Q: What chemical problem does this site pose?

A: The target, a DinB superfamily protein from Armatimonadota, presents a mostly helical surface where aliphatic and aromatic side chains lie among polar ones. A minibinder has to cover the greasy parts while leaving buried polar groups with hydrogen-bond partners. All structures and outcomes here are computed from modelled complexes, not measured.

Q: The target sequence is: MNLDPFLQAIDHSRTWFFKLVDGLTPEQWDAKPYPNVKSPRETLEHLVISDRVCPVLLQGTEPDYEAYRPEGELSPEQLLDLLRSTHAERMSWLKEFTEGKSPDDTIRTVYSGEQSLASQLIDIATEDWYHIGQVSLVRQGVDPAWDYYAAFYSG

The 90-residue starting binder is: SDAKELLEELREFMKKNPDANFAIVNFIVGPLMLIEELKPYLSPKTIKTQLSGLAPQLEQYKAQTKDPEDKELYELVDKVIKEMMKEALS

Structure prediction before any mutation:
């Protein structure tokens, strides 16, 4: 309740990611114009893992990331549906987890050590911004005429 | 606030320069907009912690700029970080 603005920011950042990947062609989905940068498919698979491990990390446990990979070979449409589901599950869990807490409460994770709950939630939203950048870079690399600003801010 | 006004100036710059360096847009500018949105709920310590993590990355990108449009972007981002830090310390 008292952390609702942080949850809204996380949800808003994910909305931007969905806007970015909406309209990718099948060819763009697997494109790797830069060998060291994830394809959009790989990025989306990573976000599914991130959504699933979030409760484990925030409860102080080291996740087995391999155990949280999407199962089987999924089409782009199936991966998007899965990501919508894991995002909804993560947001529901975060709502329960943050109930009665304050932004200044400390949360320790195996990777970040002790930080405020506010910092941990900001880092979750920032993860999406990082991956928005990766997909934007790939999309621009295979379609130089693609306008990043228009895609996000025109509607 | 002065930081909010600078962020609006930055958004307008990005609108006019859609091929600007996307790494800095997402690694730094996204988090800056997020911090400004959440500022009423953040302690000065939390703001300082987040901004201190971003400032070294900006300095690295500024040192590597070769495109005049990228340099102007980095200067605007630098102004935003400095103003947000100033507001958090005051």

Each trial mutates the best design so far, the incumbent. What happens with Y41->L, where the tyrosine in binder helix 2 rests on the target's P5 and F6?

A: The design ranks better and becomes the incumbent. Leucine keeps both contacts, suggesting that this nonpolar patch needs neither the ring nor its hydroxyl.

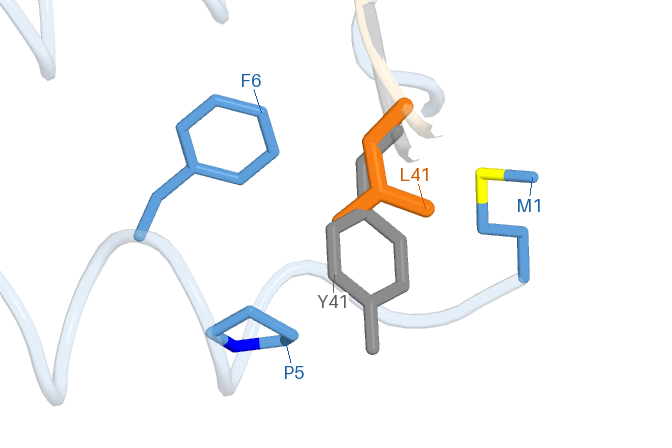
Y41->L beside the target's M1, P5 and F6, with the old side chain gray, the new one orange and target residues blue. Dashes in these pictures mark polar contacts in a single prediction; the text follows the consensus of the predictions, so the two can differ.

Q: Q50 in binder helix 3 hydrogen-bonds to the target's S119 and D123 and lies against its I122. How does Q50->I fare?

A: It ranks worse, so glutamine stays. Isoleucine still meets I122 but has no side-chain group for hydrogen bonding. Losing those polar partners probably outweighs a new contact between the binder's Q57 and the target's Y130.

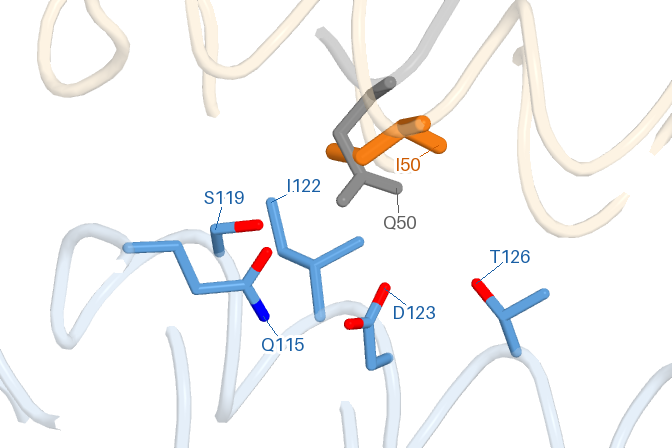
Q50->I with the target's S119, I122 and D123.

Q: What about A23->P with L38->A, both in helix 2? The alanine touches the target's S136 and L137, and the leucine its P5, F6 and I122.

A: The pair ranks worse and is dropped. The binder shifts, placing P23 against the target's S136 and Y148, while A38 reaches only F6. The binder's L34 gains contact with I122, but its Q50 loses both that contact and the bond to S119. Shrinking the leucine plausibly removes an anchor, though the two effects cannot be separated.

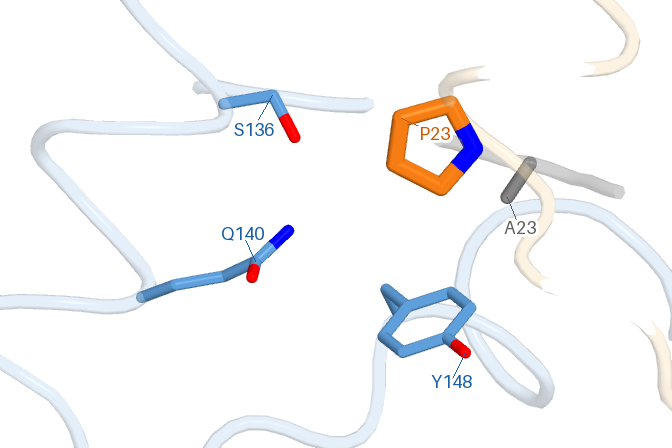
A23->P near the target's S136, Q140 and Y148, with the old binder laid onto the new pose.

Q: In the same helix, F27 lies on the target's Y130 and G133, and L34 just grazes its A9, I122 and A125. What do F27->M and L34->I do together?

A: This design ranks far better, and both mutations are carried forward. M27 keeps the ring's partners, while I34 settles against I122 and A125. Flexible methionine may follow the surface more closely, and isoleucine's branching may fill its space better, but neither can be credited alone.

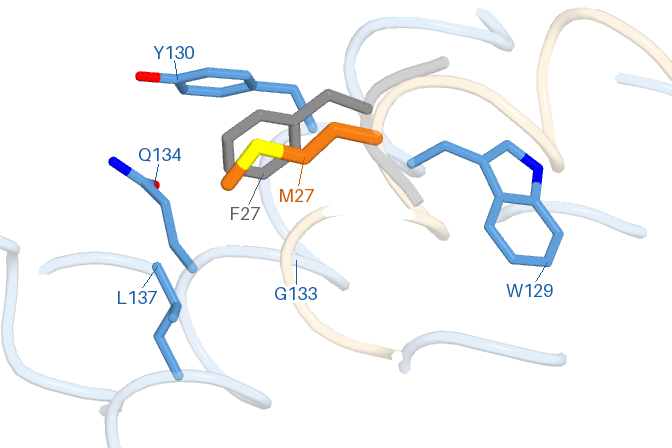
F27->M among the target's W129, Y130, G133, Q134 and L137.

Q: I24, also in helix 2, only brushes the target's L137. Does I24->V matter?

A: The ranking is essentially unchanged, and the incumbent stands. Valine has no consistent contact with the target, so the isoleucine's light touch seems to contribute little.

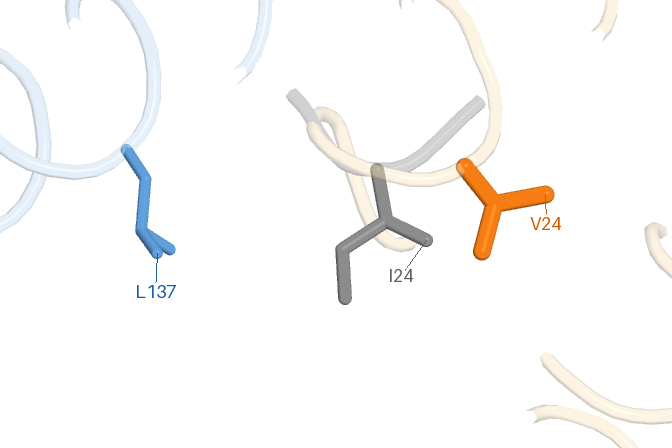
I24->V next to the target's L137.

Q: Take K15->R with L38->A. The lysine in helix 1 leans on the target's Y149, and the leucine spans its P5, F6 and I122.

A: The result ranks far worse, and neither is kept. Arginine still meets Y149, although the binder's M14 loses its contact there, and A38 hardly reaches F6. A methyl group probably leaves the hydrophobic patch underfilled. Both designs containing A38 have now fallen behind, each with a different second mutation.

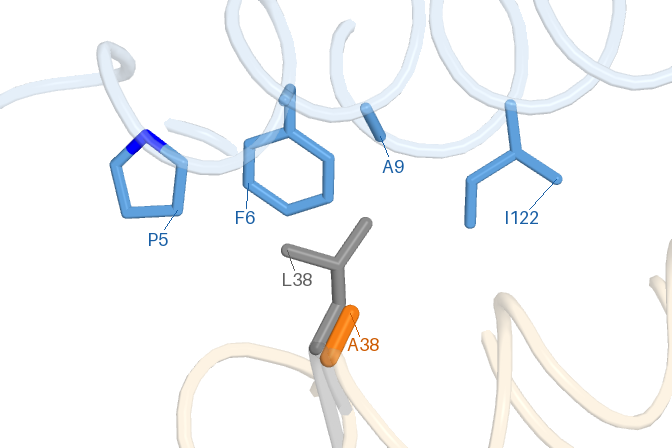
L38->A facing the target's P5, F6, A9 and I122.

Q: T46 in helix 3 hydrogen-bonds to the target's S116 and sits against its A118 and S119. What comes of T46->Y?

A: Tyrosine ranks far worse, so threonine remains. The ring contacts the target's S119 and I122, and the residue bonds to D123 instead of S116. Meanwhile the binder's Q50 loses I122 and D123, so the larger side chain appears to take over its neighbour's partners. A new contact between the binder's R11 and the target's Y153 does not make up the difference.

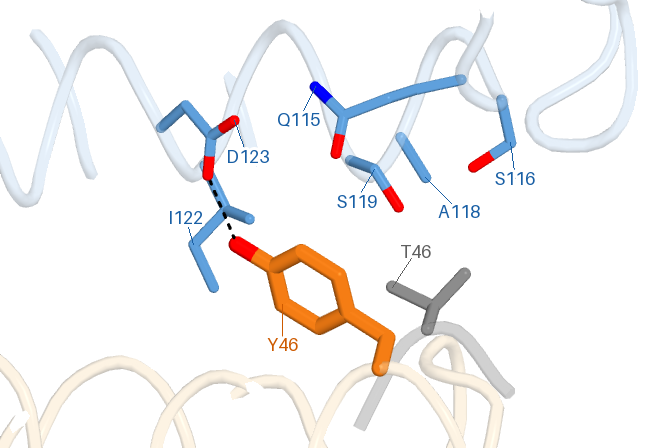
T46->Y with the target's S116, A118, S119, I122 and D123.

Q: And L38->F alone, at the leucine covering the target's P5, F6 and I122?

A: That ranks far worse and is discarded. Phenylalanine keeps P5 and F6 but trades I122 for A9. The binder's I34 also loses I122, and its M14 loses the target's Y149. The rigid ring probably disturbs the seating of the binder, so this position seems to depend on shape as well as hydrophobicity.

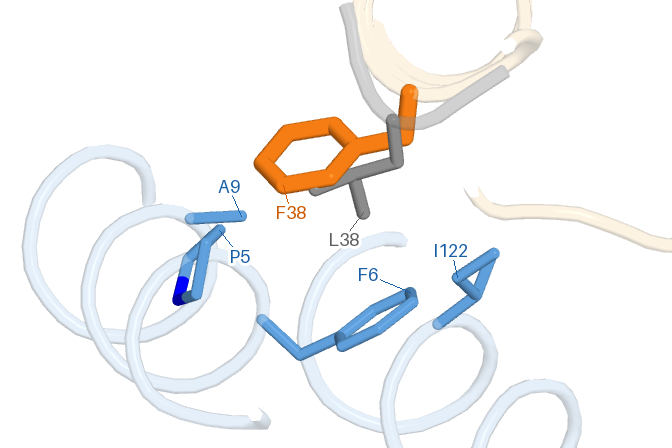
L38->F against the target's P5, F6, A9 and I122.

Q: Suppose P18->H accompanies T46->Y. The proline, in a binder loop, skims the target's D147 and Y149, while the threonine bonds to its S116 and touches A118 and S119.

A: The incumbent stays, because this ranks far worse. No reliable pose emerges, so there are no new contacts to interpret. The tyrosine is already costly alone, and histidine's share is unknown.

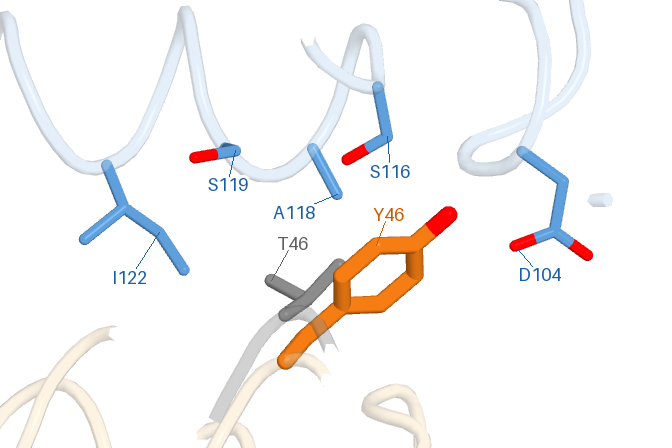
T46->Y in the region of the target's S116, A118, S119 and I122.

Q: How do L38->F, L42->A and Q50->G fare together? L38 covers the target's P5, F6 and I122, and the loop residue L42 shares F6 and I122. Q50 touches I122 and bonds to the target's D123 and to both the side chain and backbone of S119.

A: They rank far worse and are set aside. The model cannot place this binder with confidence. All three original residues meet I122, so changing them at once may dismantle the packing around it, and glycine can also destabilize a helix.

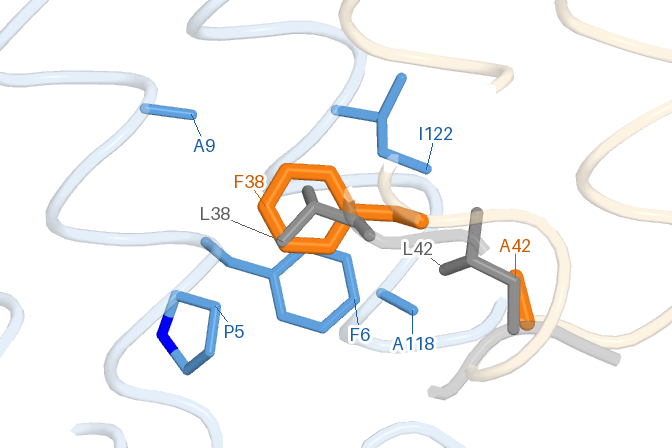
L38->F and L42->A with the target's P5, F6, A9, A118 and I122.

Q: What about F22->Y, N26->F and L42->K? F22, in a loop, rests on the target's Y148 and Y149. N26 in helix 2 touches its W129, I132 and Y148 and bonds to Y148 and Y153. L42 contacts its F6 and I122.

A: This combination ranks far worse, again without a trustworthy pose, and is dropped. Phenylalanine cannot supply asparagine's side-chain hydrogen bonds, and lysine brings a charge to a greasy patch. Either could hurt, but the trial cannot assign blame.

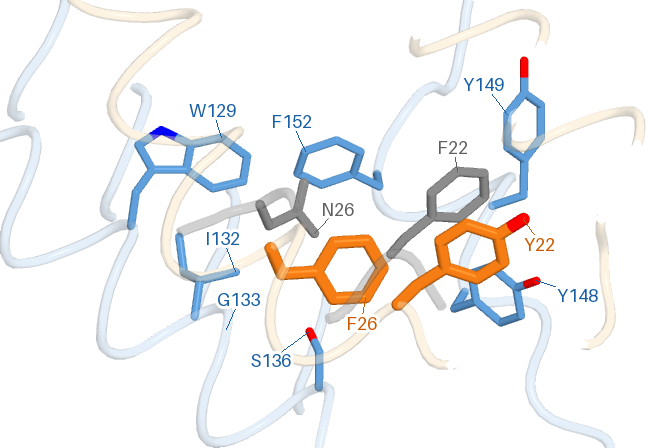
N26->F and F22->Y near the target's W129, I132, Y148 and Y149.

Q: Consider F22->W, I34->V and L38->F. F22 meets the target's Y148 and Y149, I34 its I122 and A125, and L38 its P5, F6 and I122.

A: The trio ranks far worse, leaving the incumbent in place. Tryptophan adds the target's Y153, and F38 adds A9 while keeping the leucine's partners. However, V34 exchanges I122 and A125 for T126, and the binder's M14 loses Y149. Since L38->F does badly alone, it is a likely contributor. Reaching more residues need not mean fitting better.

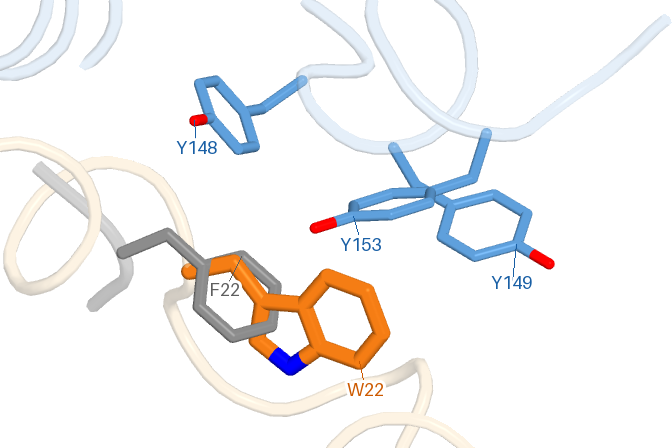
F22->W beside the target's Y148, Y149 and Y153.

Q: What follows from F22->S with M27->Y, where the phenylalanine lies on the target's Y148 and Y149 and the methionine on its Y130 and G133?

A: It ranks worse, and both are rejected. Serine makes no lasting contact, and Y27 holds Y130 but not G133, although the binder's M33 gains the target's Y153. Lost aromatic packing at 22 or a poorer fit at 27 could be responsible.

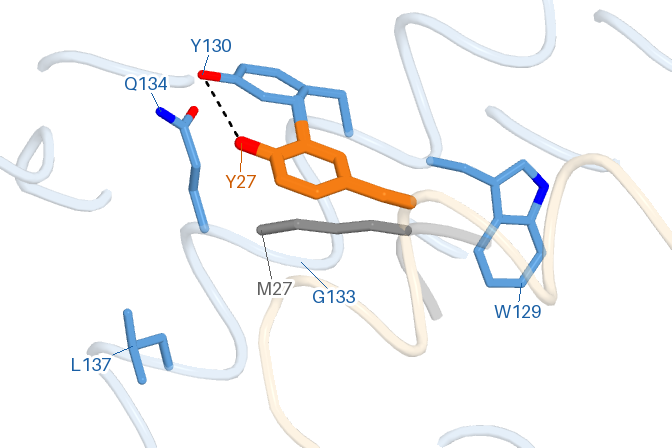
M27->Y among the target's W129, Y130, G133, Q134 and L137.

Q: Q50 bonds to the target's S119 and D123 while touching its I122. How does Q50->M compare?

A: Methionine ranks far worse, so glutamine is retained. It lies against S119 and I122 but forms none of the hydrogen bonds. Because the two side chains have similar reach, this points to the amide as the important feature, in agreement with the isoleucine result.

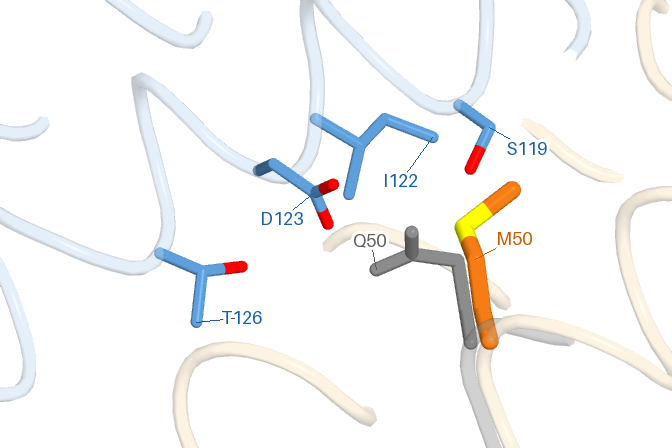
Q50->M with the target's S119, I122, D123 and T126.

Q: And M27->L, where methionine contacts the target's Y130 and G133?

A: The design ranks worse, and methionine stays. Leucine keeps only Y130, and the binder's P31 loses the target's W129. A longer, unbranched chain probably adapts better to this stretch of helix.

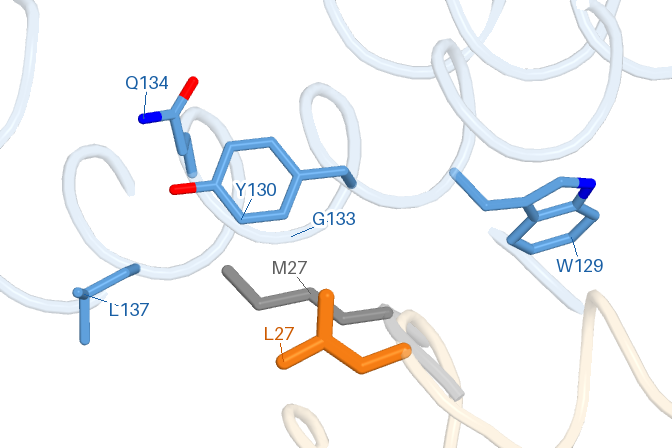
M27->L near the target's W129, Y130 and G133.

Q: What happens with A23->P, I24->E and P31->A in helix 2? A23 touches the target's S136 and L137, I24 grazes its L137, and P31 sits on its T126 and W129.

A: Together they rank better and form the new incumbent. P23 lies against the target's Y130, G133, Q134 and L137, E24 meets Y130, and A31 keeps T126. The binder's N26 gains a bond to the W129 backbone, K15 gains Y153, and M27 trades G133 for T126, while F22 loses Y148.

Proline is generally easier to accommodate at the start of a helix than in the middle, so this exchange may help helix 2 settle. No mutation is isolated, but the earlier setback with A23->P evidently does not rule out proline here.

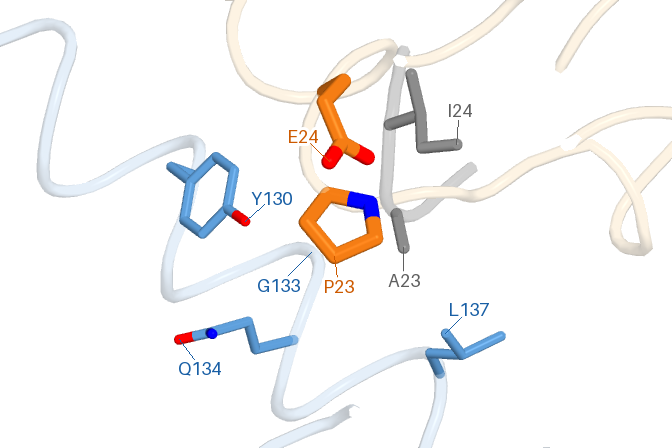
A23->P and I24->E with the target's Y130, G133, Q134 and L137, the old binder laid onto the new pose.

Q: Which design is best overall?

A: The one carrying A23->P, I24->E, F27->M, P31->A, L34->I and Y41->L. It ranks far better than the start and has a confidently predicted interface. Its sequence is: SDAKELLEELREFMKKNPDANFPEVNMIVGALMIIEELKPLLSPKTIKTQLSGLAPQLEQYKAQTKDPEDKELYELVDKVIKEMMKEALS

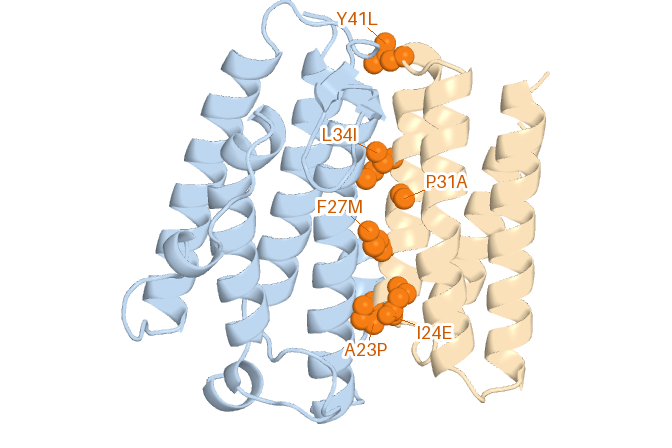
The final complex, with the target pale blue, the binder pale orange and side chains that differ from the start as orange spheres.

Q: What does this target want from a binder?

A: The predictions favor medium-sized aliphatic side chains over the target's P5, F6, I122 and A125: leucines at binder positions 38, 41 and 42, with isoleucine at 34. Beside these, they favor threonine at 46 and glutamine at 50, hydrogen-bonding to the target's S116, S119 and D123.

Along the target's T126 to L137, the preferred arrangement has flexible methionine at binder position 27, with P23, E24 and A31 supported only as a set. The binder's N26 bonds to the target's W129 backbone and Y148, while its R11, M14 and K15 cover Y149 and Y153, though their individual worth is untested.

The clearest things to avoid are phenylalanine at 38, tyrosine at 46, leucine at 27 and a nonpolar replacement at 50. Alanine at 38 also looks unfavorable, although it appears only alongside other mutations.